# Mutating a nanobody against a DUF2442 protein

The target was a bacterial DUF2442 domain-containing protein: MDFIPHVVEAEYIKNYTIRLRFSDGSIKIVSLESYVERGGVFSSLKDKEFFKNFFIDLNTLCWPNGADIAPERLYEIGKKVSNEMLEVAYEKS

The starting binder was this nanobody, numbered sequentially along its chain: DVQLVESGGGLVQPGGSLRLSCAASGFTGSILFQGWFRQAPGKEREFIGAIKISSGKIYYEVSEKGRFTISRDNSKNTLYLQMNSLRPEDTAVYYCAAIEPLGVSRSGRYWGQGTLVTVSS

Predicted starting complex, target first:
């Protein structure tokens, strides 16, 4: 009931889309375009080269400018992955 | 042991200039980024800018343009922050940070002790 999933792996796919593996074993694809458009600390993410420089800290996605996204939120907005979804995501890169 | 040591802070009048240094030592692997943050009294720490070491590309906070310049001397493993046209609002403790890759489950984000910059007449 009180499980909070942690981000354990992250892989850039394309544009503002990242594949995540969570501590419960699930794999999800997140689209972060809405965060890129928020402004503030997320404004720098409009630069796709800067966006690609994410890393995992505090059990979630972080960027060098101090931006991070709550792992619960990433879990909530992420879409479960099938082999077909992975194929489509990589073919359009 | 990994260390980041800031220096160059001090008291400066409005309109003045100051150059901060951040010497990095003890890193055995690659540094991915080295950057500057600051924290004014009662405020959250804010990003100033960072350099991606492999490419030399410098990223500045979107609202911070034109007055601050980041550079790095790779032979001395030292990051610099040139601050011009200083204002009282720039008064803060300035922190150096570095990011080292440690795999997918750990980050190697390291912080210096900070150097105080006071802008006042």
């Amino acid at each position: 009931m009180d499980f909070i999933p942690h981000v354990v792996e992250a892989e850039y796919i394309k544009n503002y889309t990242i594949r995540l593996r969570f501590s419960d074993g699930s794999i999800k694809i997140v689209s972060l375009e809405s965060y890129v458009e928020r402004g503030g600390v997320f404004s720098s993410l409009k630069d796709k080269e800067f966006f690609k420089n994410f890393f995992i800290d505090l059990n979630t996605l972080c960027w060098p400018n101090g931006a991070d996204i709550a792992p619960e939120r990433l879990y909530e907005i992420g879409k479960k992955v099938s082999n077909e979804m992975l194929e489509v995501a990589y073919e359009k890169s | 042991d990994v260390q980041l040591v800031e220096s160059g802070g001090g008291l400066v009048q409005p309109g003045g200039s100051l150059r901060l240094s951040c010497a990095a030592s003890g890193f055995t692997g690659s540094i991915l980024f080295q950057g500057w943050f600051r924290q004014a009294p009662g405020k959250e720490r804010e990003f100033i800018g960072a350099i991606k070491i492999s490419s030399g590309k410098i990223y500045y906070e979107v609202s911070e343009k034109g007055r601050f310049t980041i550079s790095r001397d790779n032979s001395k493993n030292t990051l610099y922050l040139q601050m011009n046209s200083l204002r009282p609002e720039d008064t803060a403790v300035y922190y150096c940070a570095a990011i080292e890759p440690l795999g997918v489950s750990r980050s190697g984000r390291y912080w210096g002790q900070g150097t105080l910059v006071t802008v006042s007449s």

Every structure and outcome below was predicted from models of the two proteins together, and none was measured.

Variant 1. R106Q replaced an arginine in the binder's CDR3 loop that only grazed the target's Ile56. The predicted effect was neutral, and the starting design remained the running best. Glutamine made the same marginal contact. Nearby, binder Ser107 gained a main-chain hydrogen bond with Ile56, while binder Arg109 lost contact with target Phe55. Neither side chain at 106 engaged the target much, which probably explains the tie.

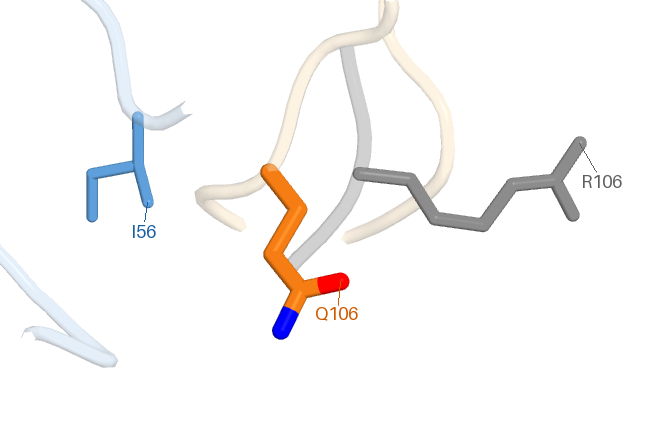
R106Q beside target Ile56, with the old side chain in gray, the new one in orange and the target in blue. These views use one predicted model apiece and draw its polar contacts as dashes; the description keeps to bonds found in a majority of the models.

Variant 2. S107A removed the hydroxyl from a CDR3 serine that rested against the target's Phe55. The mutation was predicted to stabilize the complex greatly, and it was carried forward. Ala107 kept the Phe55 contact, and its backbone hydrogen-bonded to that of target Ile56. Binder Arg106 and Arg109 gained hydrogen bonds to the target backbone at Val8 and Trp63, respectively, although Arg109 left Phe55. A methyl group likely suits an aromatic neighbor better than a hydroxyl, which is costly to bury. The Ile56 bond alone seems an insufficient explanation, since it also appeared in variant 1.

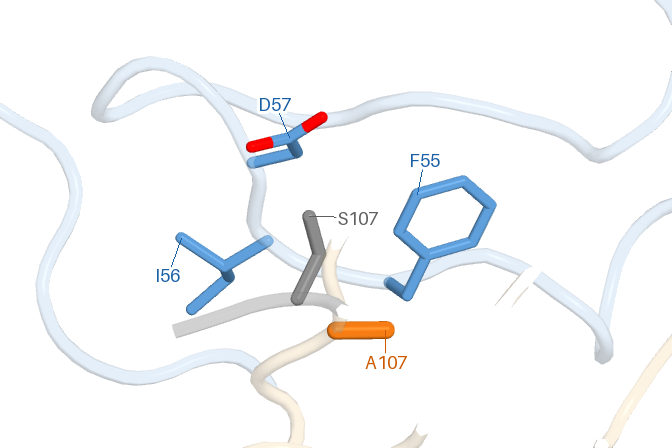
S107A with target residues Phe55, Ile56 and Asp57.

Variant 3. Y59F took the hydroxyl off a CDR2 tyrosine whose ring lay against the target's Phe50. In silico, the variant performed about as well as the running best, and it was not kept. Phe59 still met Phe50 and also touched target Glu49. The ring, which both residues share, appeared to be the useful part.

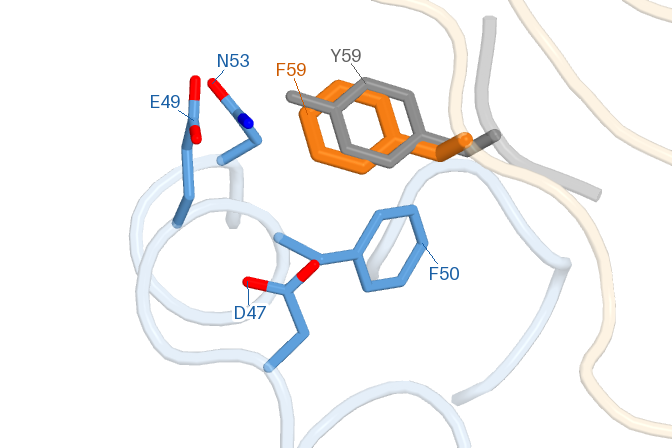
Y59F among target residues Asp47, Glu49, Phe50 and Asn53.

Variant 4. S105R put a long, positively charged side chain into CDR3. The serine had hydrogen-bonded to the backbone of target Ala10, and it both touched target Ile56 and paired with its main chain. This variant was expected to be a stronger binder and became the running best. Arg105 kept the main-chain pairing but traded the other contacts for hydrogen bonds to the backbone of target Lys52 and Phe54, along with packing against Phe54. Binder Arg106 also settled against target Val8. Arginine's reach probably let it donate hydrogen bonds to carbonyl oxygens too distant for serine.

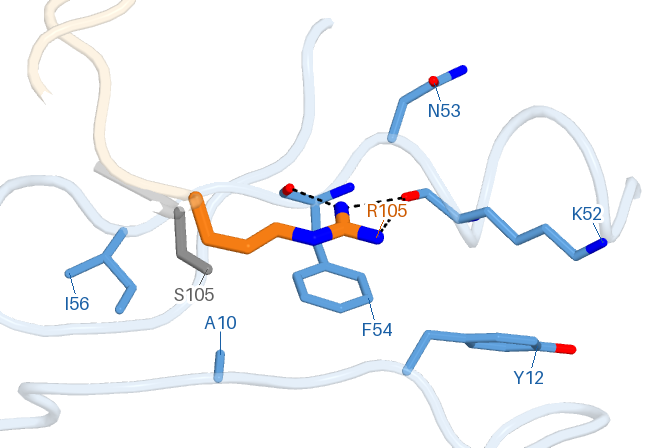
S105R with target residues Ala10, Tyr12, Lys52, Asn53, Phe54 and Ile56.

Variant 5. R109K exchanged one positive residue for another in CDR3, where the arginine hydrogen-bonded to the backbone of target Trp63 and Pro64. The predicted effect was strongly negative, so Arg109 stayed. Modeling gave no reliable pose for the lysine variant, leaving its contacts unknown. Charge alone was apparently not enough: arginine's flat guanidinium group can bridge neighboring carbonyls in a way that lysine's amine may not reproduce.

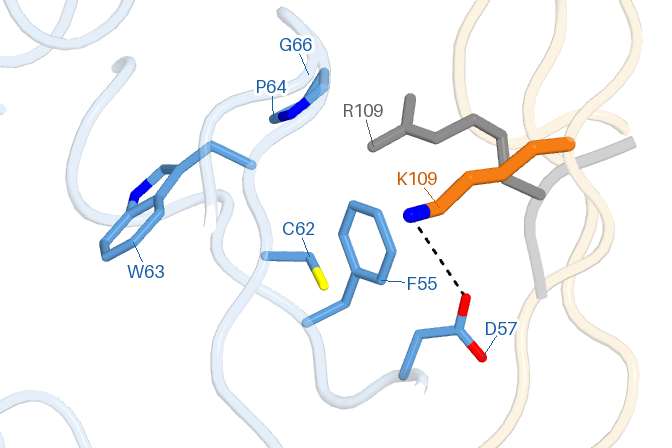
R109K near target residues Phe55, Asp57, Cys62, Trp63, Pro64 and Gly66.

Variant 6. R105I placed a branched hydrocarbon where the binder's arginine had bonded to the backbone of target Lys52 and Phe54. It underperformed the running best in silico and was dropped. Ile105 nestled against target Phe54 and Ile56 and preserved the main-chain pairing with Ile56. Its side chain cannot form hydrogen bonds, however, and the nonpolar contact seemingly did not repay their loss.

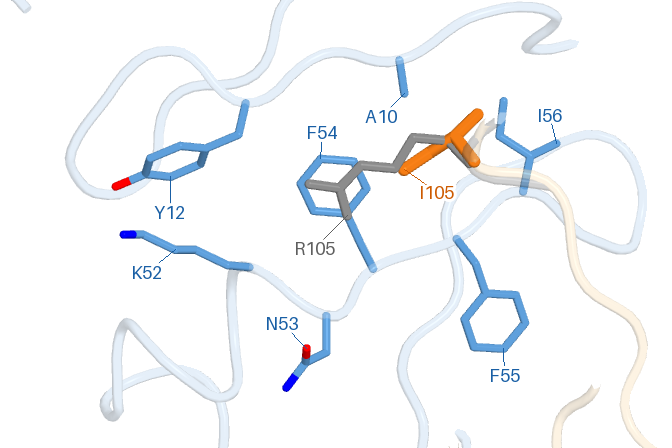
R105I with surrounding target residues, including Lys52, Phe54 and Ile56.

Variant 7. F33L swapped an aromatic ring in CDR1 for a smaller aliphatic side chain. The phenylalanine had leaned on the target's Asn53 and Pro64. The variant was expected to be a much weaker binder, and the running best was unchanged. Leu33 reached Pro64 but no longer met Asn53. Aromatic rings often stack well against proline, and this one was probably valuable for being broad enough to cover both target residues.

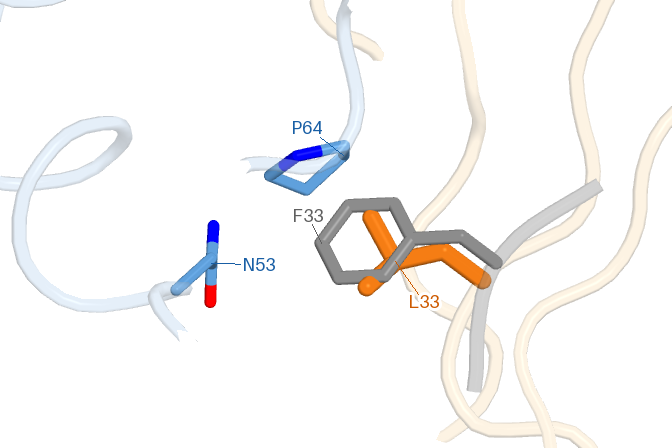
F33L beside target Asn53 and Pro64.

Variant 8. R105Y introduced a tyrosine in place of the CDR3 arginine that lay along target Phe54 and bonded to the target backbone there and at Lys52. The mutation was predicted to destabilize the complex and was not retained. Tyr105 touched target Ala10, Glu11 and Phe54 and still paired with the Ile56 main chain, while the binder's own Lys52 came to rest against target Asn53. Tyrosine did not replace the arginine's side-chain hydrogen bonds, which suggests that these mattered more than bulk.

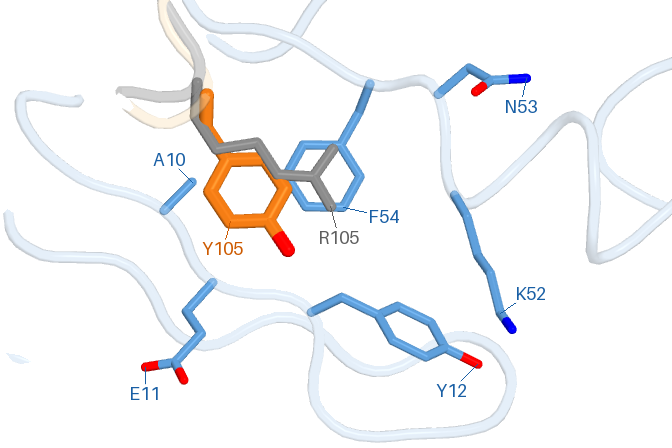
R105Y with target residues Ala10, Glu11, Tyr12, Lys52, Asn53 and Phe54.

Variant 9. F33I put isoleucine in place of the binder ring that spanned target Asn53 and Pro64. The predicted effect was negative, and phenylalanine stayed. Ile33 touched both of the same residues, so the contacts alone did not explain the decline. A branched side chain may fit this surface less closely than a flat ring. Keeping Asn53 could be why the penalty was milder than for leucine.

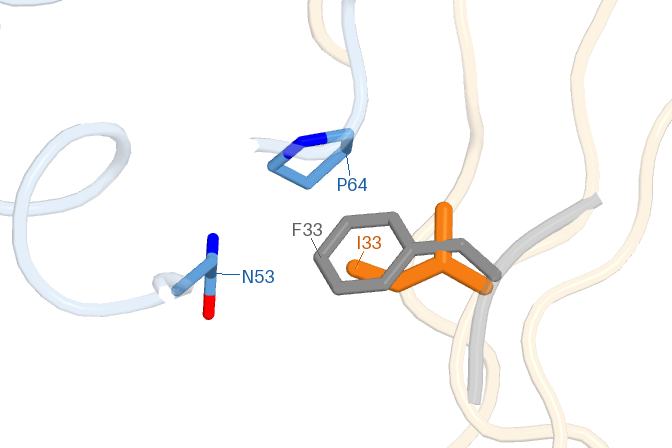
F33I next to target Asn53 and Pro64.

Variant 10. F33V shrank the same CDR1 residue further, setting valine where phenylalanine had met target Asn53 and Pro64. In silico it underperformed the running best by a wide margin and was discarded. The binder could not be placed on the target with confidence, so no new contacts could be assigned. Valine was plausibly too short to fill the space left by the ring.

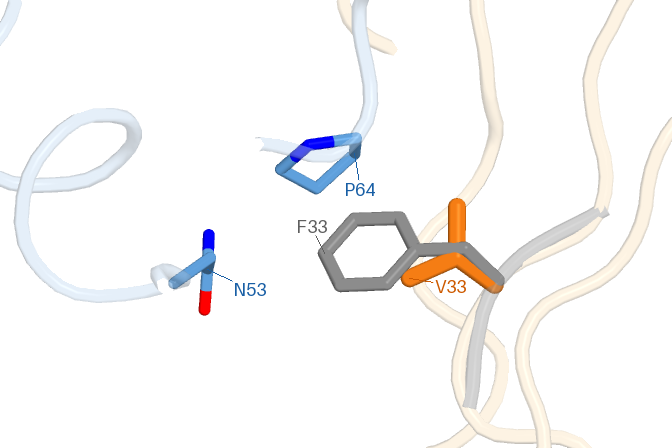
F33V with target Asn53 and Pro64, the variant superimposed on the earlier design's pose.

Variant 11. R106I+G108R changed two CDR3 residues together. Arg106 had hydrogen-bonded to the backbone of target Val8 and touched both Val8 and Ile56, while Gly108 only brushed target Asp57. The pair was predicted to stabilize the complex, and both mutations joined the running best. Ile106 retained just the Ile56 contact, and Arg108 remained at the fringe of Asp57. Elsewhere, the backbone of binder Arg109 gained a hydrogen bond to Asp57, and binder Lys52 packed against target Asn53. The loop may have settled more favorably, or a positive charge near Asp57 may have helped. Neither mutation was tried alone, so neither can take the credit.

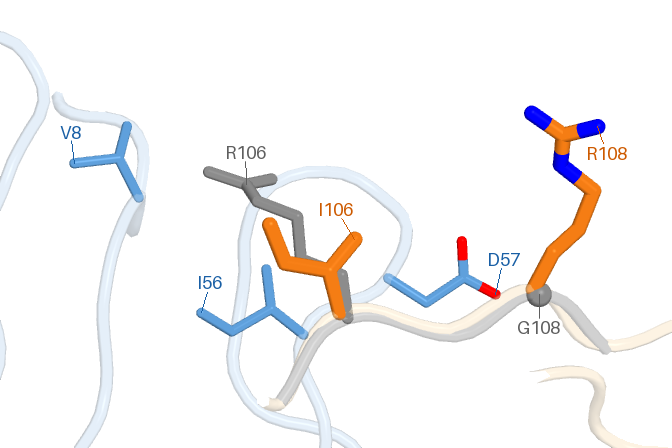
R106I+G108R with target residues Val8, Ile56 and Asp57.

Variant 12. I99F enlarged a CDR3 residue that sat against the target's Phe55 and Pro64. The result was expected to be a weaker binder, so Ile99 was kept. Phe99 touched the same pair, but contacts shifted around it. Binder Tyr59 gained a hydrogen bond to target Asn53, and binder Arg109 exchanged its backbone bond to target Asp57 for a salt bridge. Binder Phe37 and Lys52 lost their packing with target Gly66 and Asn53, respectively. The larger ring may have crowded a site that isoleucine already filled, nudging the rest of the interface.

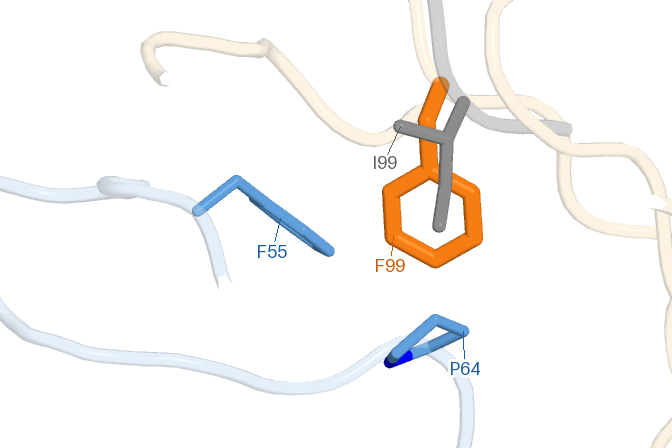
I99F beside target Phe55 and Pro64.

Variant 13. R105G+A107G stripped two side chains from CDR3. Arg105 had engaged target Lys52 and Phe54, and Ala107 had rested on target Phe55. This combination was predicted to destabilize the complex severely and was set aside. Both glycines still hydrogen-bonded to the main chain of target Ile56, but the side-chain contacts vanished, and binder Ile106 lost its hold on Ile56 too. Backbone pairing was apparently insufficient by itself, and glycines may also make the loop more costly to order. The share of each mutation could not be separated.

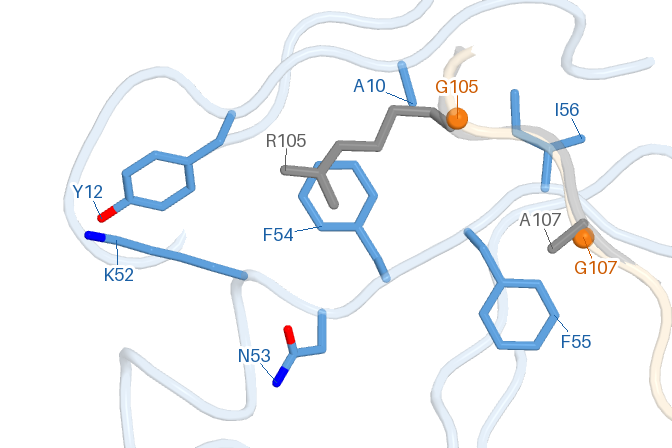
R105G+A107G with nearby target residues, including Lys52, Phe54, Phe55 and Ile56.

Variant 14. F33P brought proline into CDR1 in place of the ring contacting target Asn53 and Pro64. The predicted effect was large and negative, leaving the running best as it was. Pro33 made no consistent contact with the target. The losses also spread, as binder Phe37, Val62 and Ile99 parted from target Gly66, Ser44 and Pro64, respectively. Proline restricts the backbone and lacks an amide hydrogen, so it may have distorted the local structure as well as removing the aromatic surface.

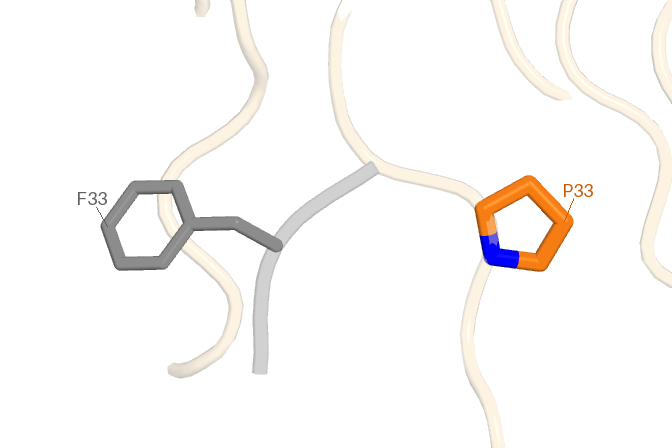
F33P with the old binder superimposed on the new pose and no target residue near enough to be drawn.

Variant 15. R105L substituted leucine for the binder arginine that reached the backbone of target Lys52 and Phe54. The variant underperformed in silico, and arginine was retained. Leu105 lay against target Ala10 and Phe54 and kept the main-chain bond with Ile56. Target Asn53 gained a hydrogen bond from binder Tyr59 but lost its packing with binder Lys52. As with isoleucine and tyrosine, hydrophobic contact seemed a poor trade for arginine's hydrogen bonds.

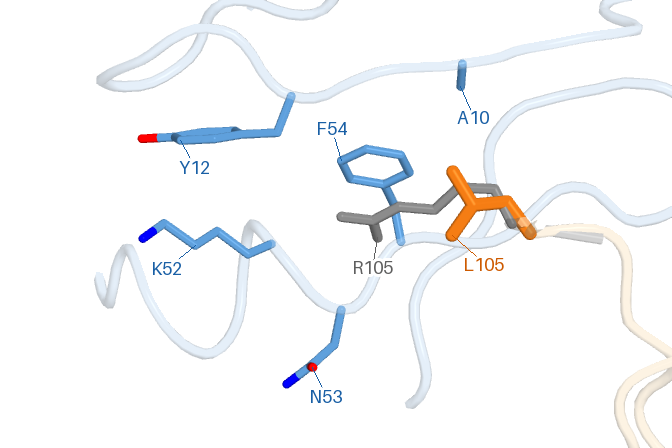
R105L with target residues Ala10, Tyr12, Lys52, Asn53 and Phe54.

Variant 16. I106F set an aromatic ring where the CDR3 isoleucine touched target Ile56. Predicted stability was essentially unchanged, and Ile106 stayed. Phe106 contacted target Val8 as well as Ile56, without evident benefit. Together with the neutral glutamine in variant 1, this suggested a position tolerant of quite different side chains.

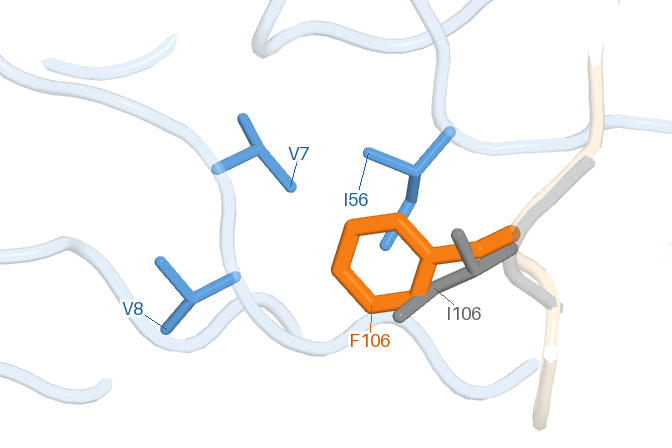
I106F with target residues Val7, Val8 and Ile56.

The best design overall was variant 11, which carried S105R+R106I+S107A+G108R. It was expected to be a much stronger binder than the starting nanobody, and its interface was modeled with confidence.

Its sequence was: DVQLVESGGGLVQPGGSLRLSCAASGFTGSILFQGWFRQAPGKEREFIGAIKISSGKIYYEVSEKGRFTISRDNSKNTLYLQMNSLRPEDTAVYYCAAIEPLGVRIARRYWGQGTLVTVSS

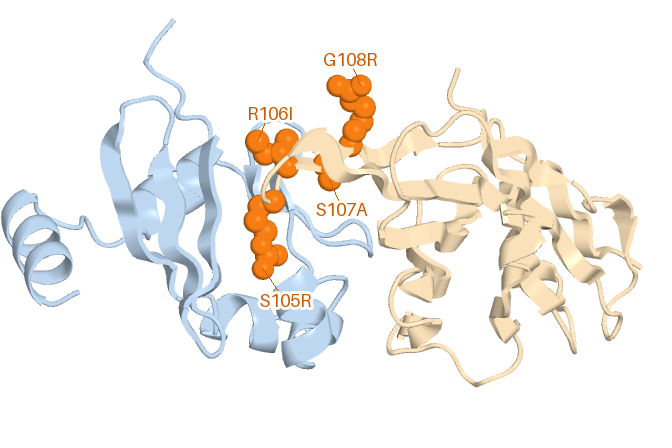
The whole final complex, with the target in pale blue, the binder in pale orange and the side chains that differ from the start as orange spheres.

For this target, the predictions favored a CDR3 that runs along the strand from Phe55 to Asp57, with binder positions 105 and 107 pairing with the backbone of target Ile56. At 107 they preferred a small, nonpolar alanine against target Phe55, the source of the largest gain. At 105 and 109 they preferred arginine, probably for its hydrogen bonds to the target backbone, at Lys52 and Phe54 in the first case and Trp63 and Pro64 in the second. Binder Ile106 and Arg108 were favored as a pair, though 106 looked permissive.

Around target Pro64, the models favored phenylalanine at binder position 33, also covering target Asn53, and isoleucine at 99, also covering target Phe55. Either tyrosine or phenylalanine served at binder position 59 against target Phe50. Binder Phe37, Phe47, Lys52 and Val62 contacted the target too, but were never varied. The changes the predictions advised against were aliphatic residues or proline at 33, a bulkier ring at 99, hydrophobic replacements for Arg105, lysine at 109, and glycines at both 105 and 107.